# Editing a minibinder for a molybdopterin synthase sulfur carrier

The target is the sulfur carrier subunit of molybdopterin synthase from Planctomycetota, a small protein that delivers sulfur for making the molybdenum cofactor.

Target sequence: MPKVFIPASLRLAANGLREVELPGATVRELVLALEQRFPALKGRLREEDKLRAGLAVSIDSTVSLRGLMQEVAPSSEVHFLAAIGGG

The site spans a sheet surface that includes Phe5, Ser58, His79 and Leu81. Around it lie loops, the charged side chains of Arg11, Arg18, Asp60 and Glu77, and a tail running through Ala83 and Ile84. The binder is a helical protein of 94 residues that meets this surface with its first two helices.

Starting binder: ESVLSLISRRFKEALKSGNRNAVFNFLDDAAHLAKRIAKKSKNKKVRRRIERLLKKGKREVRRKSGKKYLRALRKILRKVGKIVRLYEAAKASQ

The predicted pose of the binder on its target:
């Protein structure tokens, strides 16, 4: 299962966890799995069927340009980086 | 854009925001990312240097205020930017 790292600004909404392993083959599937496991994360990583504006995603050592459509491997590590976490 | 270049650019954006919590949260996330990609990279020294600078920035956010805070964080940003530029230049010449 891919390993997903929770942004610092959102860790409280994820019960304080820094990382979690989730089922999914795309960023979309991982975000939906996060929302299912942590309902408080709904709307925090995506708006409808798009990543939230200003949110960047890294798959292993590569910056993704495909947003929610980005494919992930079972061994992948997924990170989210926001420009401004609390405004 | 490489992950390291993204880190450098977003660090600058976070610092310009004037929001100390946003800077701390960014540095925490970016340092952890740098740590994870260094474990998987043949070029570990560059990524570890970046990780150490980002961690130093986290400490400075909590220890300093006012002009001293901005001076300390801008110095770290300059060091990170220099390392990233040198790394990208060396990679492009191969």
């Amino acid at each position: 299962m891919p390993k997903v790292f929770i942004p610092a600004s959102l860790r409280l909404a994820a019960n304080g966890l820094r990382e979690v392993e989730l089922p999914g083959a795309t960023v979309r599937e991982l975000v939906l799995a996060l929302e299912q496991r942590f309902p408080a994360l709904k709307g925090r990583l995506r708006e409808e069927d798009k990543l939230r504006a200003g949110l960047a995603v890294s798959i292993d050592s590569t910056v993704s340009l495909r947003g929610l459509m980005q494919e992930v491997a079972p061994s992948s590590e997924v990170h989210f980086l926001a420009a401004i976490g609390g405004g | 854009e490489s992950v390291l270049s993204l880190i450098s650019r977003r660090f600058k954006e976070a610092l310009k925001s004037g929001n100390r919590n946003a800077v701390f949260n960014f540095l925490d996330d970016a340092a952890h990312l740098a740590k994870r990609i260094a474990k998987k990279s043949k070029n570990k020294k560059v990524r570890r240097r970046i990780e150490r600078l980002l961690k130093k920035g986290k400490r400075e956010v909590r220890r300093k205020s006012g002009k001293k805070y901005l001076r300390a964080l801008r110095k770290i940003l300059r060091k990170v930017g220099k390392i990233v530029r040198l790394y990208e230049a060396a990679k492009a010449s191969q």

Every structure and every change in binding described here is a computed prediction, with nothing measured. Each mutant is compared with the parent sequence, meaning the best design up to that point. Edits always refer to the binder.

## 1. D29N

Asp29, in the binder's second helix, rests against the target's Pro7, hydrogen-bonds to the backbone of Ala8 and forms a salt bridge with Arg11. With asparagine here, predicted affinity decreases sharply, and the binder has no reliable placement. The two side chains are nearly the same shape, so the negative charge probably matters.

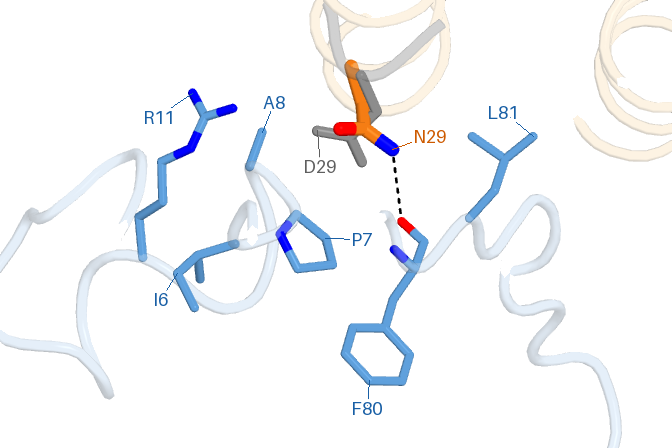
D29N near the target's Pro7, Ala8 and Arg11, with the old side chain gray, the new one orange and target residues blue. The close-ups each come from a single predicted structure, whose polar contacts are dashed; the discussion ignores those that don't recur across predictions.

## 2. E1M/I7Q/F26E

The binder's Glu1, Ile7 and Phe26 only graze the target, at Val63, Leu81 and Ala82 respectively. The mutant is predicted to bind far worse, with no dependable pose. Such faint contacts explain little, though making two hydrophobic helix residues polar may disturb the binder's own packing.

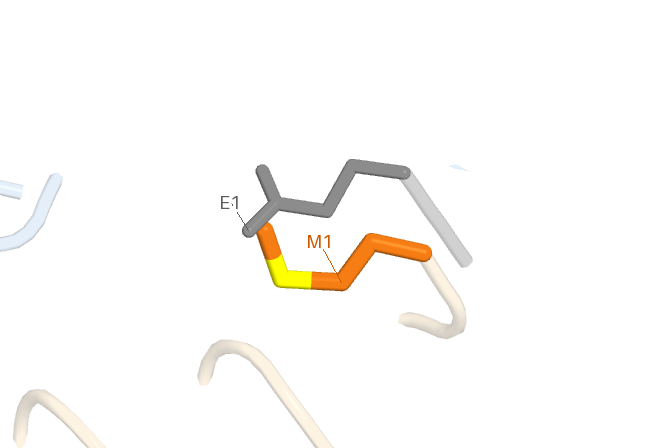
E1M, with no target residue near enough to be drawn.

## 3. R10E/H32W/R36L

Arg10, in the first helix, hydrogen-bonds to the target backbone at Gly54 and Leu81 and touches Ala83. His32 lies on the target's Phe5. Arg36 lies on Phe5 and His79 and pairs with Glu77, although it is also near the positive Lys3.

Predicted affinity falls steeply, leaving the binding geometry uncertain. Neither glutamate nor leucine can reproduce arginine's polar contacts, and tryptophan may crowd Phe5, but these effects cannot be separated.

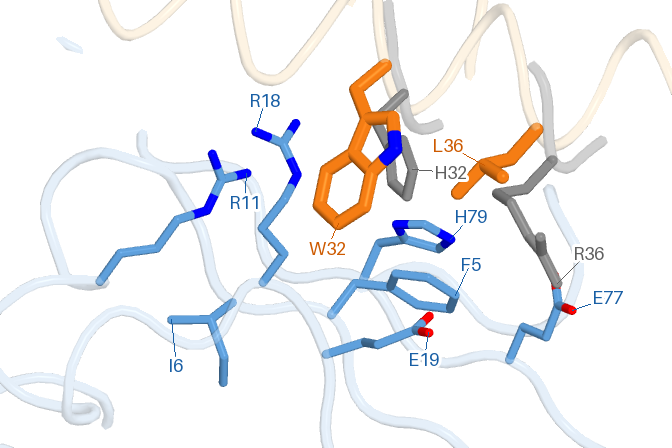
R36L and H32W beside the target's Phe5, Glu77 and His79.

## 4. L33V/R36L/K40E

These residues line one face of the second helix. Leu33 sits against the target's Ser58, His79 and Leu81, Arg36 pairs with Glu77, and Lys40 pairs with both Asp60 and Glu77.

This combination is predicted to bind much worse and yields no trustworthy complex. A plausible cause is that the target's acidic patch loses its positive partners and faces a glutamate instead. Valine may also be too short to reach the sheet.

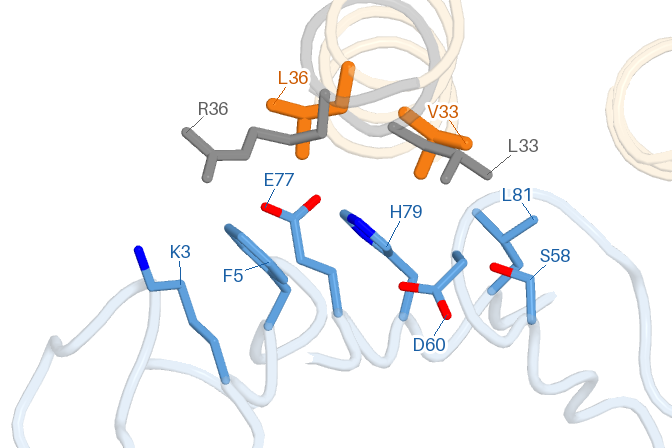
R36L and L33V opposite the target's Phe5, Ser58, Glu77, His79 and Leu81.

## 5. I7T/D28G/H32N

Asp28 forms salt bridges with the target's Arg11 and Arg18, while His32 touches Phe5 and Ile7 brushes Leu81. The result is a large decrease in predicted affinity, without a convincing pose. Glycine removes the acid and tends to loosen helices, making it a reasonable suspect among the three edits.

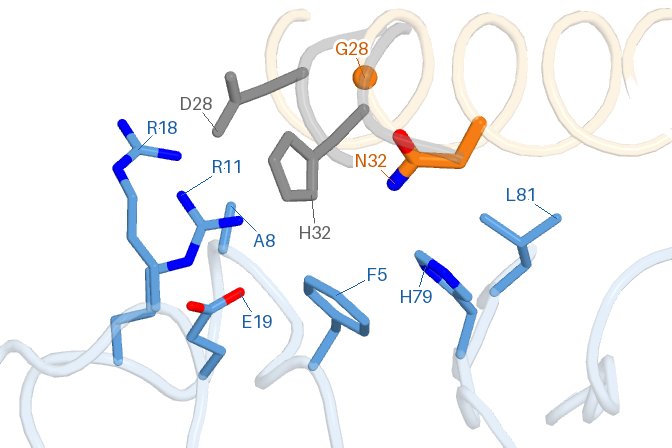
D28G and H32N laid onto the parent's pose, near the target's Phe5, Arg11 and Arg18.

## 6. R10F

Arg10 reaches the target's backbone at Gly54 and Leu81 and leans on Ala83. Phenylalanine is predicted to bind better, and R10F enters the parent sequence.

The ring gives up the hydrogen bonds and settles against the target's Ala56, Leu81, Ala82 and Ala83. Elsewhere, the binder's Ala14 now meets Ala83, and Asp29 fits against Ala8. This nonpolar patch probably suits an aromatic ring better than a charge that is costly to pull out of water.

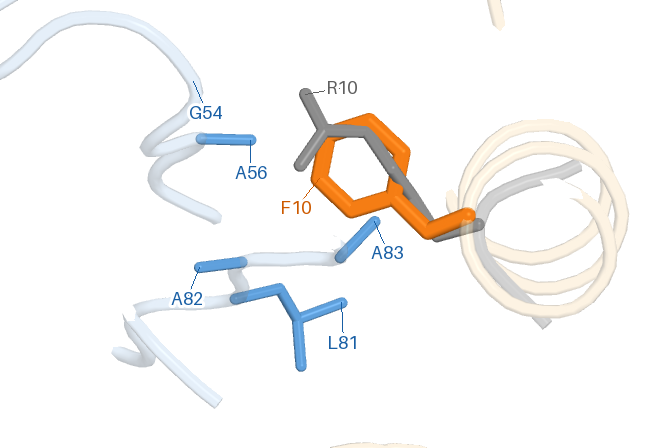
R10F among the target's Gly54, Ala56, Leu81, Ala82 and Ala83.

## 7. I7Y/N25I/H32L

Asn25 lies against the target's Ala8 and Ser9, His32 against Phe5, and Ile7 just within reach of Leu81. Predicted affinity drops a long way, and no clear pose emerges. Isoleucine may fit poorly beside that partly polar loop, or tyrosine may be too bulky at position 7.

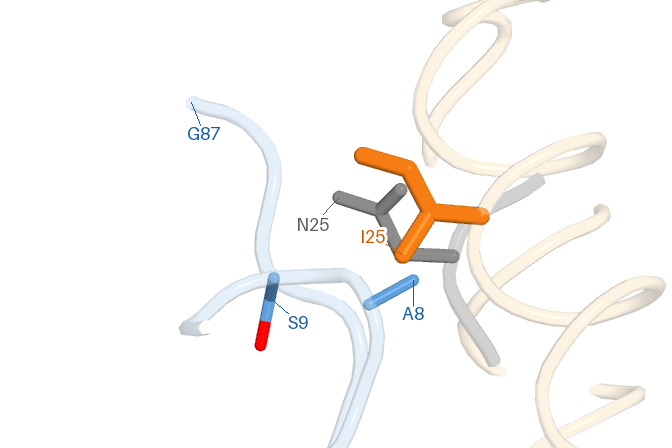
N25I next to the target's Ala8, Ser9 and Gly87.

## 8. A22I/D28E/D29Y

Ala22 skims the target's Ala83, Asp28 pairs with Arg11 and Arg18, and Asp29 nestles against Pro7 and Ala8, bonding to the latter's backbone. The mutant is predicted to bind far worse and cannot be placed with confidence. D28E keeps its charge, whereas D29Y puts a large ring where even asparagine fares badly, so position 29 is the likelier cause.

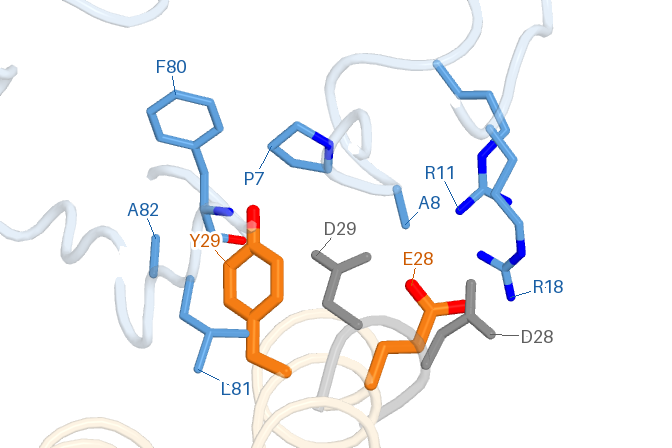
D29Y and D28E laid onto the parent's pose, near the target's Pro7, Ala8, Arg11 and Arg18.

## 9. E13D/L33M/K40H

Glu13 has only a glancing contact with the target's Ala83. Leu33 covers Ser58, His79 and Leu81, while Lys40 pairs with Asp60 and touches Glu77. Here predicted affinity decreases greatly.

Asp13 remains peripheral, Met33 keeps His79 and Leu81 but misses Ser58, and His40 makes no lasting contact. Histidine is shorter than lysine and mostly neutral, so the lost salt bridge likely contributes, perhaps alongside a looser fit at 33.

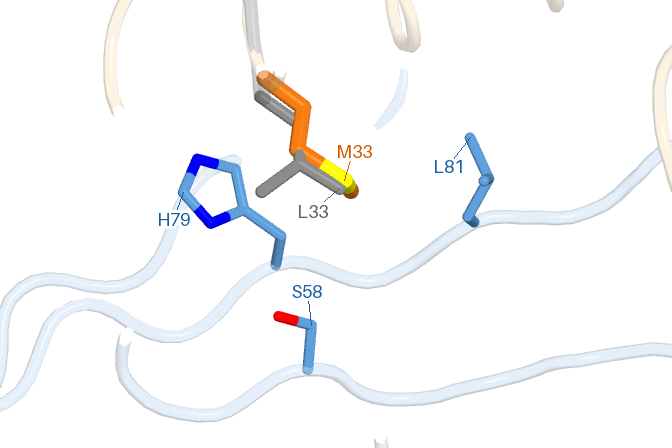
L33M against the target's Ser58, His79 and Leu81.

## 10. V23I/R36K/N43D

Val23 and Asn43 have no persistent target contacts, while Arg36 lies across Phe5 and His79 and pairs with Glu77. The mutant is predicted to bind worse.

Ile23 and Asp43 stay off the interface. Lys36 still touches Phe5 and His79 but no longer pairs with Glu77. The binder's Lys40 also loses Asp60 and Glu77, and Leu33 loses Ser58. Arginine's longer reach may help anchor this stretch in a way that charge alone cannot.

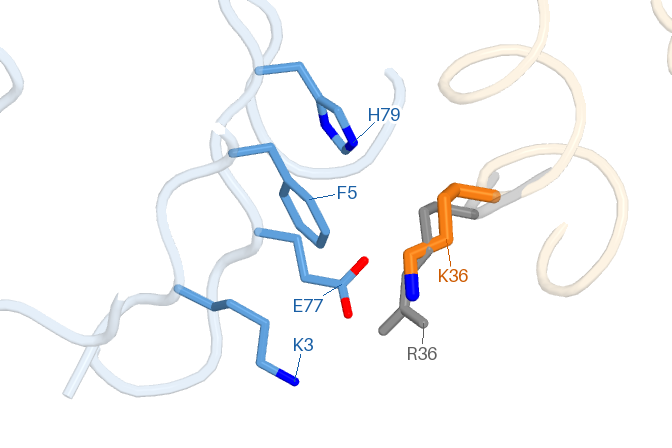
R36K near the target's Lys3, Phe5, Glu77 and His79.

## 11. E1W/V3M/A14D

Val3 fits against the target's loop at Ser61, Thr62 and Val63. Glu1 grazes Val63, and Ala14 touches Ala83. A large loss of predicted affinity follows.

Trp1 now lies on Val63, and Asp14 keeps Ala83 while bonding to the backbone of Ile84. However, Met3 trades Ser61 and Thr62 for Ser58, which Leu33 loses. The longer methionine may disrupt the fit, and a charge beside the nonpolar tail may cost more than its hydrogen bond repays.

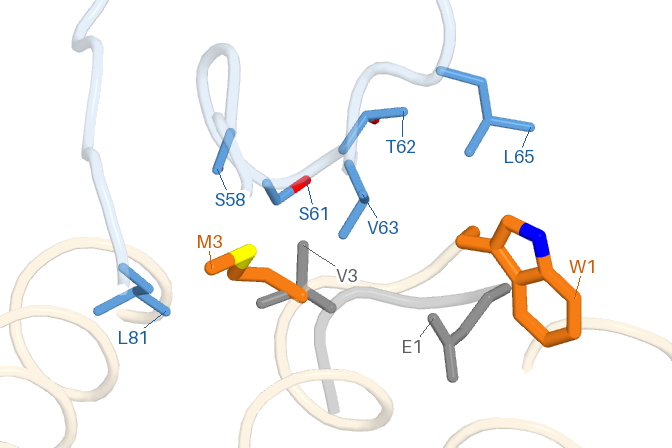
V3M and E1W near the target's Ser58, Ser61, Thr62 and Val63.

## 12. A14G

Ala14 rests its methyl group on the target's Ala83. Without it, the binder is predicted to bind worse.

Gly14 scarcely reaches Ile84. The binder's Ser17, Ala22 and Phe26 gain contact with that residue, but Leu33 loses Ser58 and Lys40 no longer lies against Glu77. Alanine probably helps both by touching the tail and by steadying its own helix.

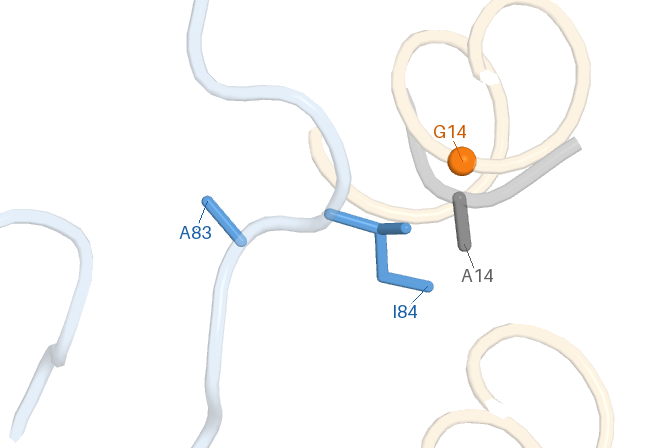
A14G beside the target's Ala83 and Ile84.

## 13. E13Q

Glu13 sits at the rim, only brushing the target's Ala83. Predicted affinity is essentially unchanged with glutamine, so the parent sequence stays. Gln13 makes fuller contact with Ala83, but neither that nor the lost charge seems to matter much.

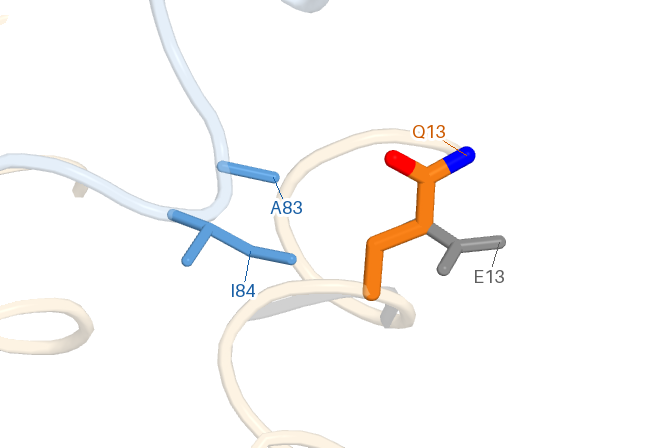
E13Q beside the target's Ala83 and Ile84.

## 14. E13Y/F26D/D28Y

Glu13 and Phe26 lightly touch the target's Ala83 and Ala82, respectively, and Asp28 pairs with Arg11 and Arg18. This mutant is predicted to bind much worse, with no credible pose. It repeats two features of earlier losses, an acid at 26 and no acid at 28, and either could be responsible.

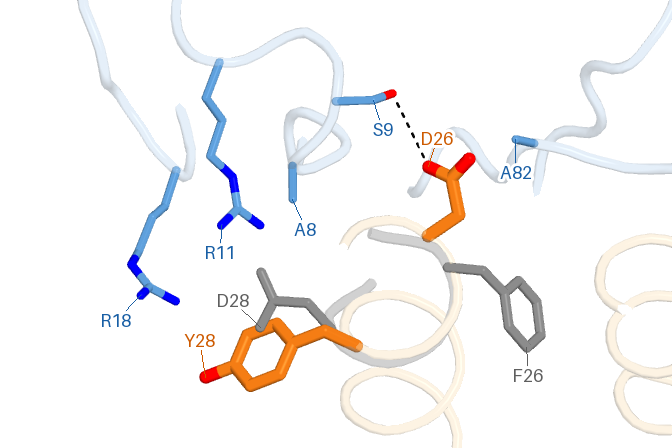
D28Y and F26D near the target's Ala8, Arg11, Arg18 and Ala82.

## 15. D28E/H32T/R47Y

Asp28 engages the target's Arg11 and Arg18, His32 lies on Phe5, and Arg47, in the third helix, has no regular target contact. Predicted affinity increases, and all three edits join the parent sequence.

Glu28 keeps its salt bridges and also touches Ala8. Thr32 stays on Phe5 and Tyr47 remains off the interface, while Lys40 loses its close packing with Glu77. The longer acid may fit better, though no edit can be credited alone. D28E also appears in mutant 8, which suggests that its companions there caused that loss.

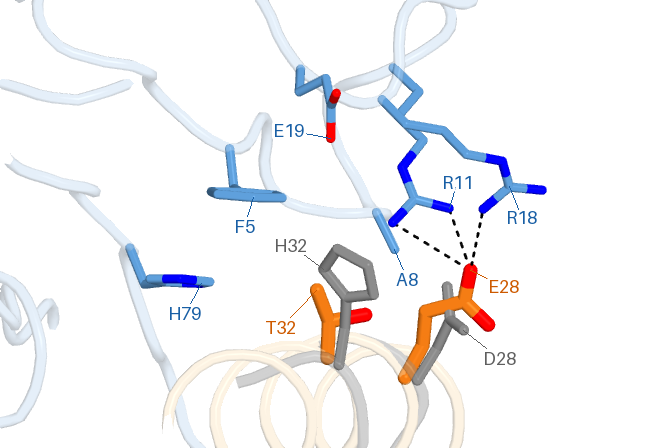
D28E and H32T near the target's Phe5, Ala8, Arg11 and Arg18.

## 16. A22N

In the current parent sequence, Ala22 touches the target's Ile84. Asparagine is predicted to bind about as well and is not carried forward.

Asn22 keeps Ile84 and hydrogen-bonds to the backbone of Ala83 and Gly85, while the binder's Phe26 takes over from Leu33 in touching Leu81. Hydrogen bonds to an exposed tail may do little more than replace those made with water.

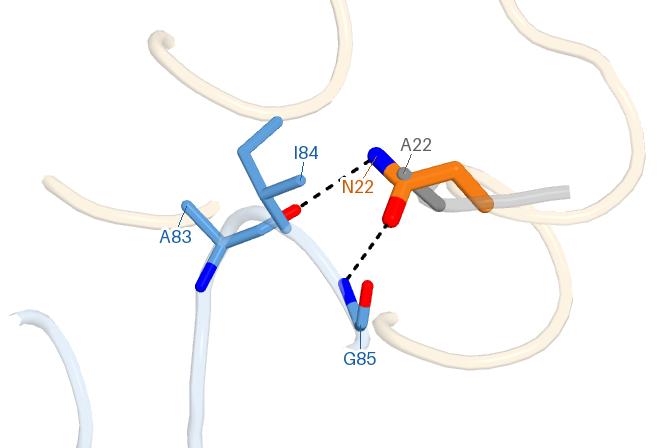
A22N alongside the target's Ala83, Ile84 and Gly85.

## What this target wants

The best design is mutant 15, carrying R10F/D28E/H32T/R47Y. It is predicted to bind far better than the starting binder, with a confidently modelled interface.

Final binder: ESVLSLISRFFKEALKSGNRNAVFNFLEDAATLAKRIAKKSKNKKVYRRIERLLKKGKREVRRKSGKKYLRALRKILRKVGKIVRLYEAAKASQ

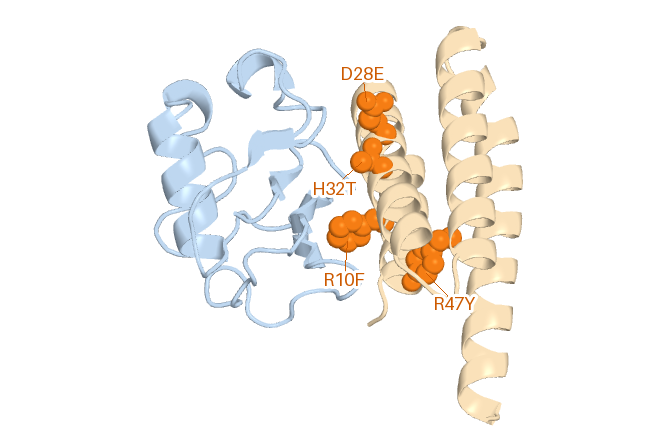
The final complex, with the target pale blue, the binder pale orange and side chains that differ from the start shown as orange spheres.

The predictions favor a nonpolar center. The binder's Val3 and Leu6 meet the target around Val63, Phe10 covers the patch at Ala56 and Leu81, Ala14 touches Ala83, and Leu33 lies on the sheet. Single edits support an aromatic ring at 10 and alanine over glycine at 14. Thr32 suits Phe5, at least in combination with the other edits.

Around that center, they favor matched charges: Glu28 for the target's Arg11 and Arg18, Asp29 at the backbone of Ala8, and Arg36 and Lys40 for the acidic patch of Glu77 and Asp60.

Above all, they argue against replacing Asp29. Evidence from combined edits also discourages removing the acid at 28, replacing Arg36 or Lys40, and putting an acid at 26. Extra contacts from rim positions 13 and 22 bring no clear predicted gain.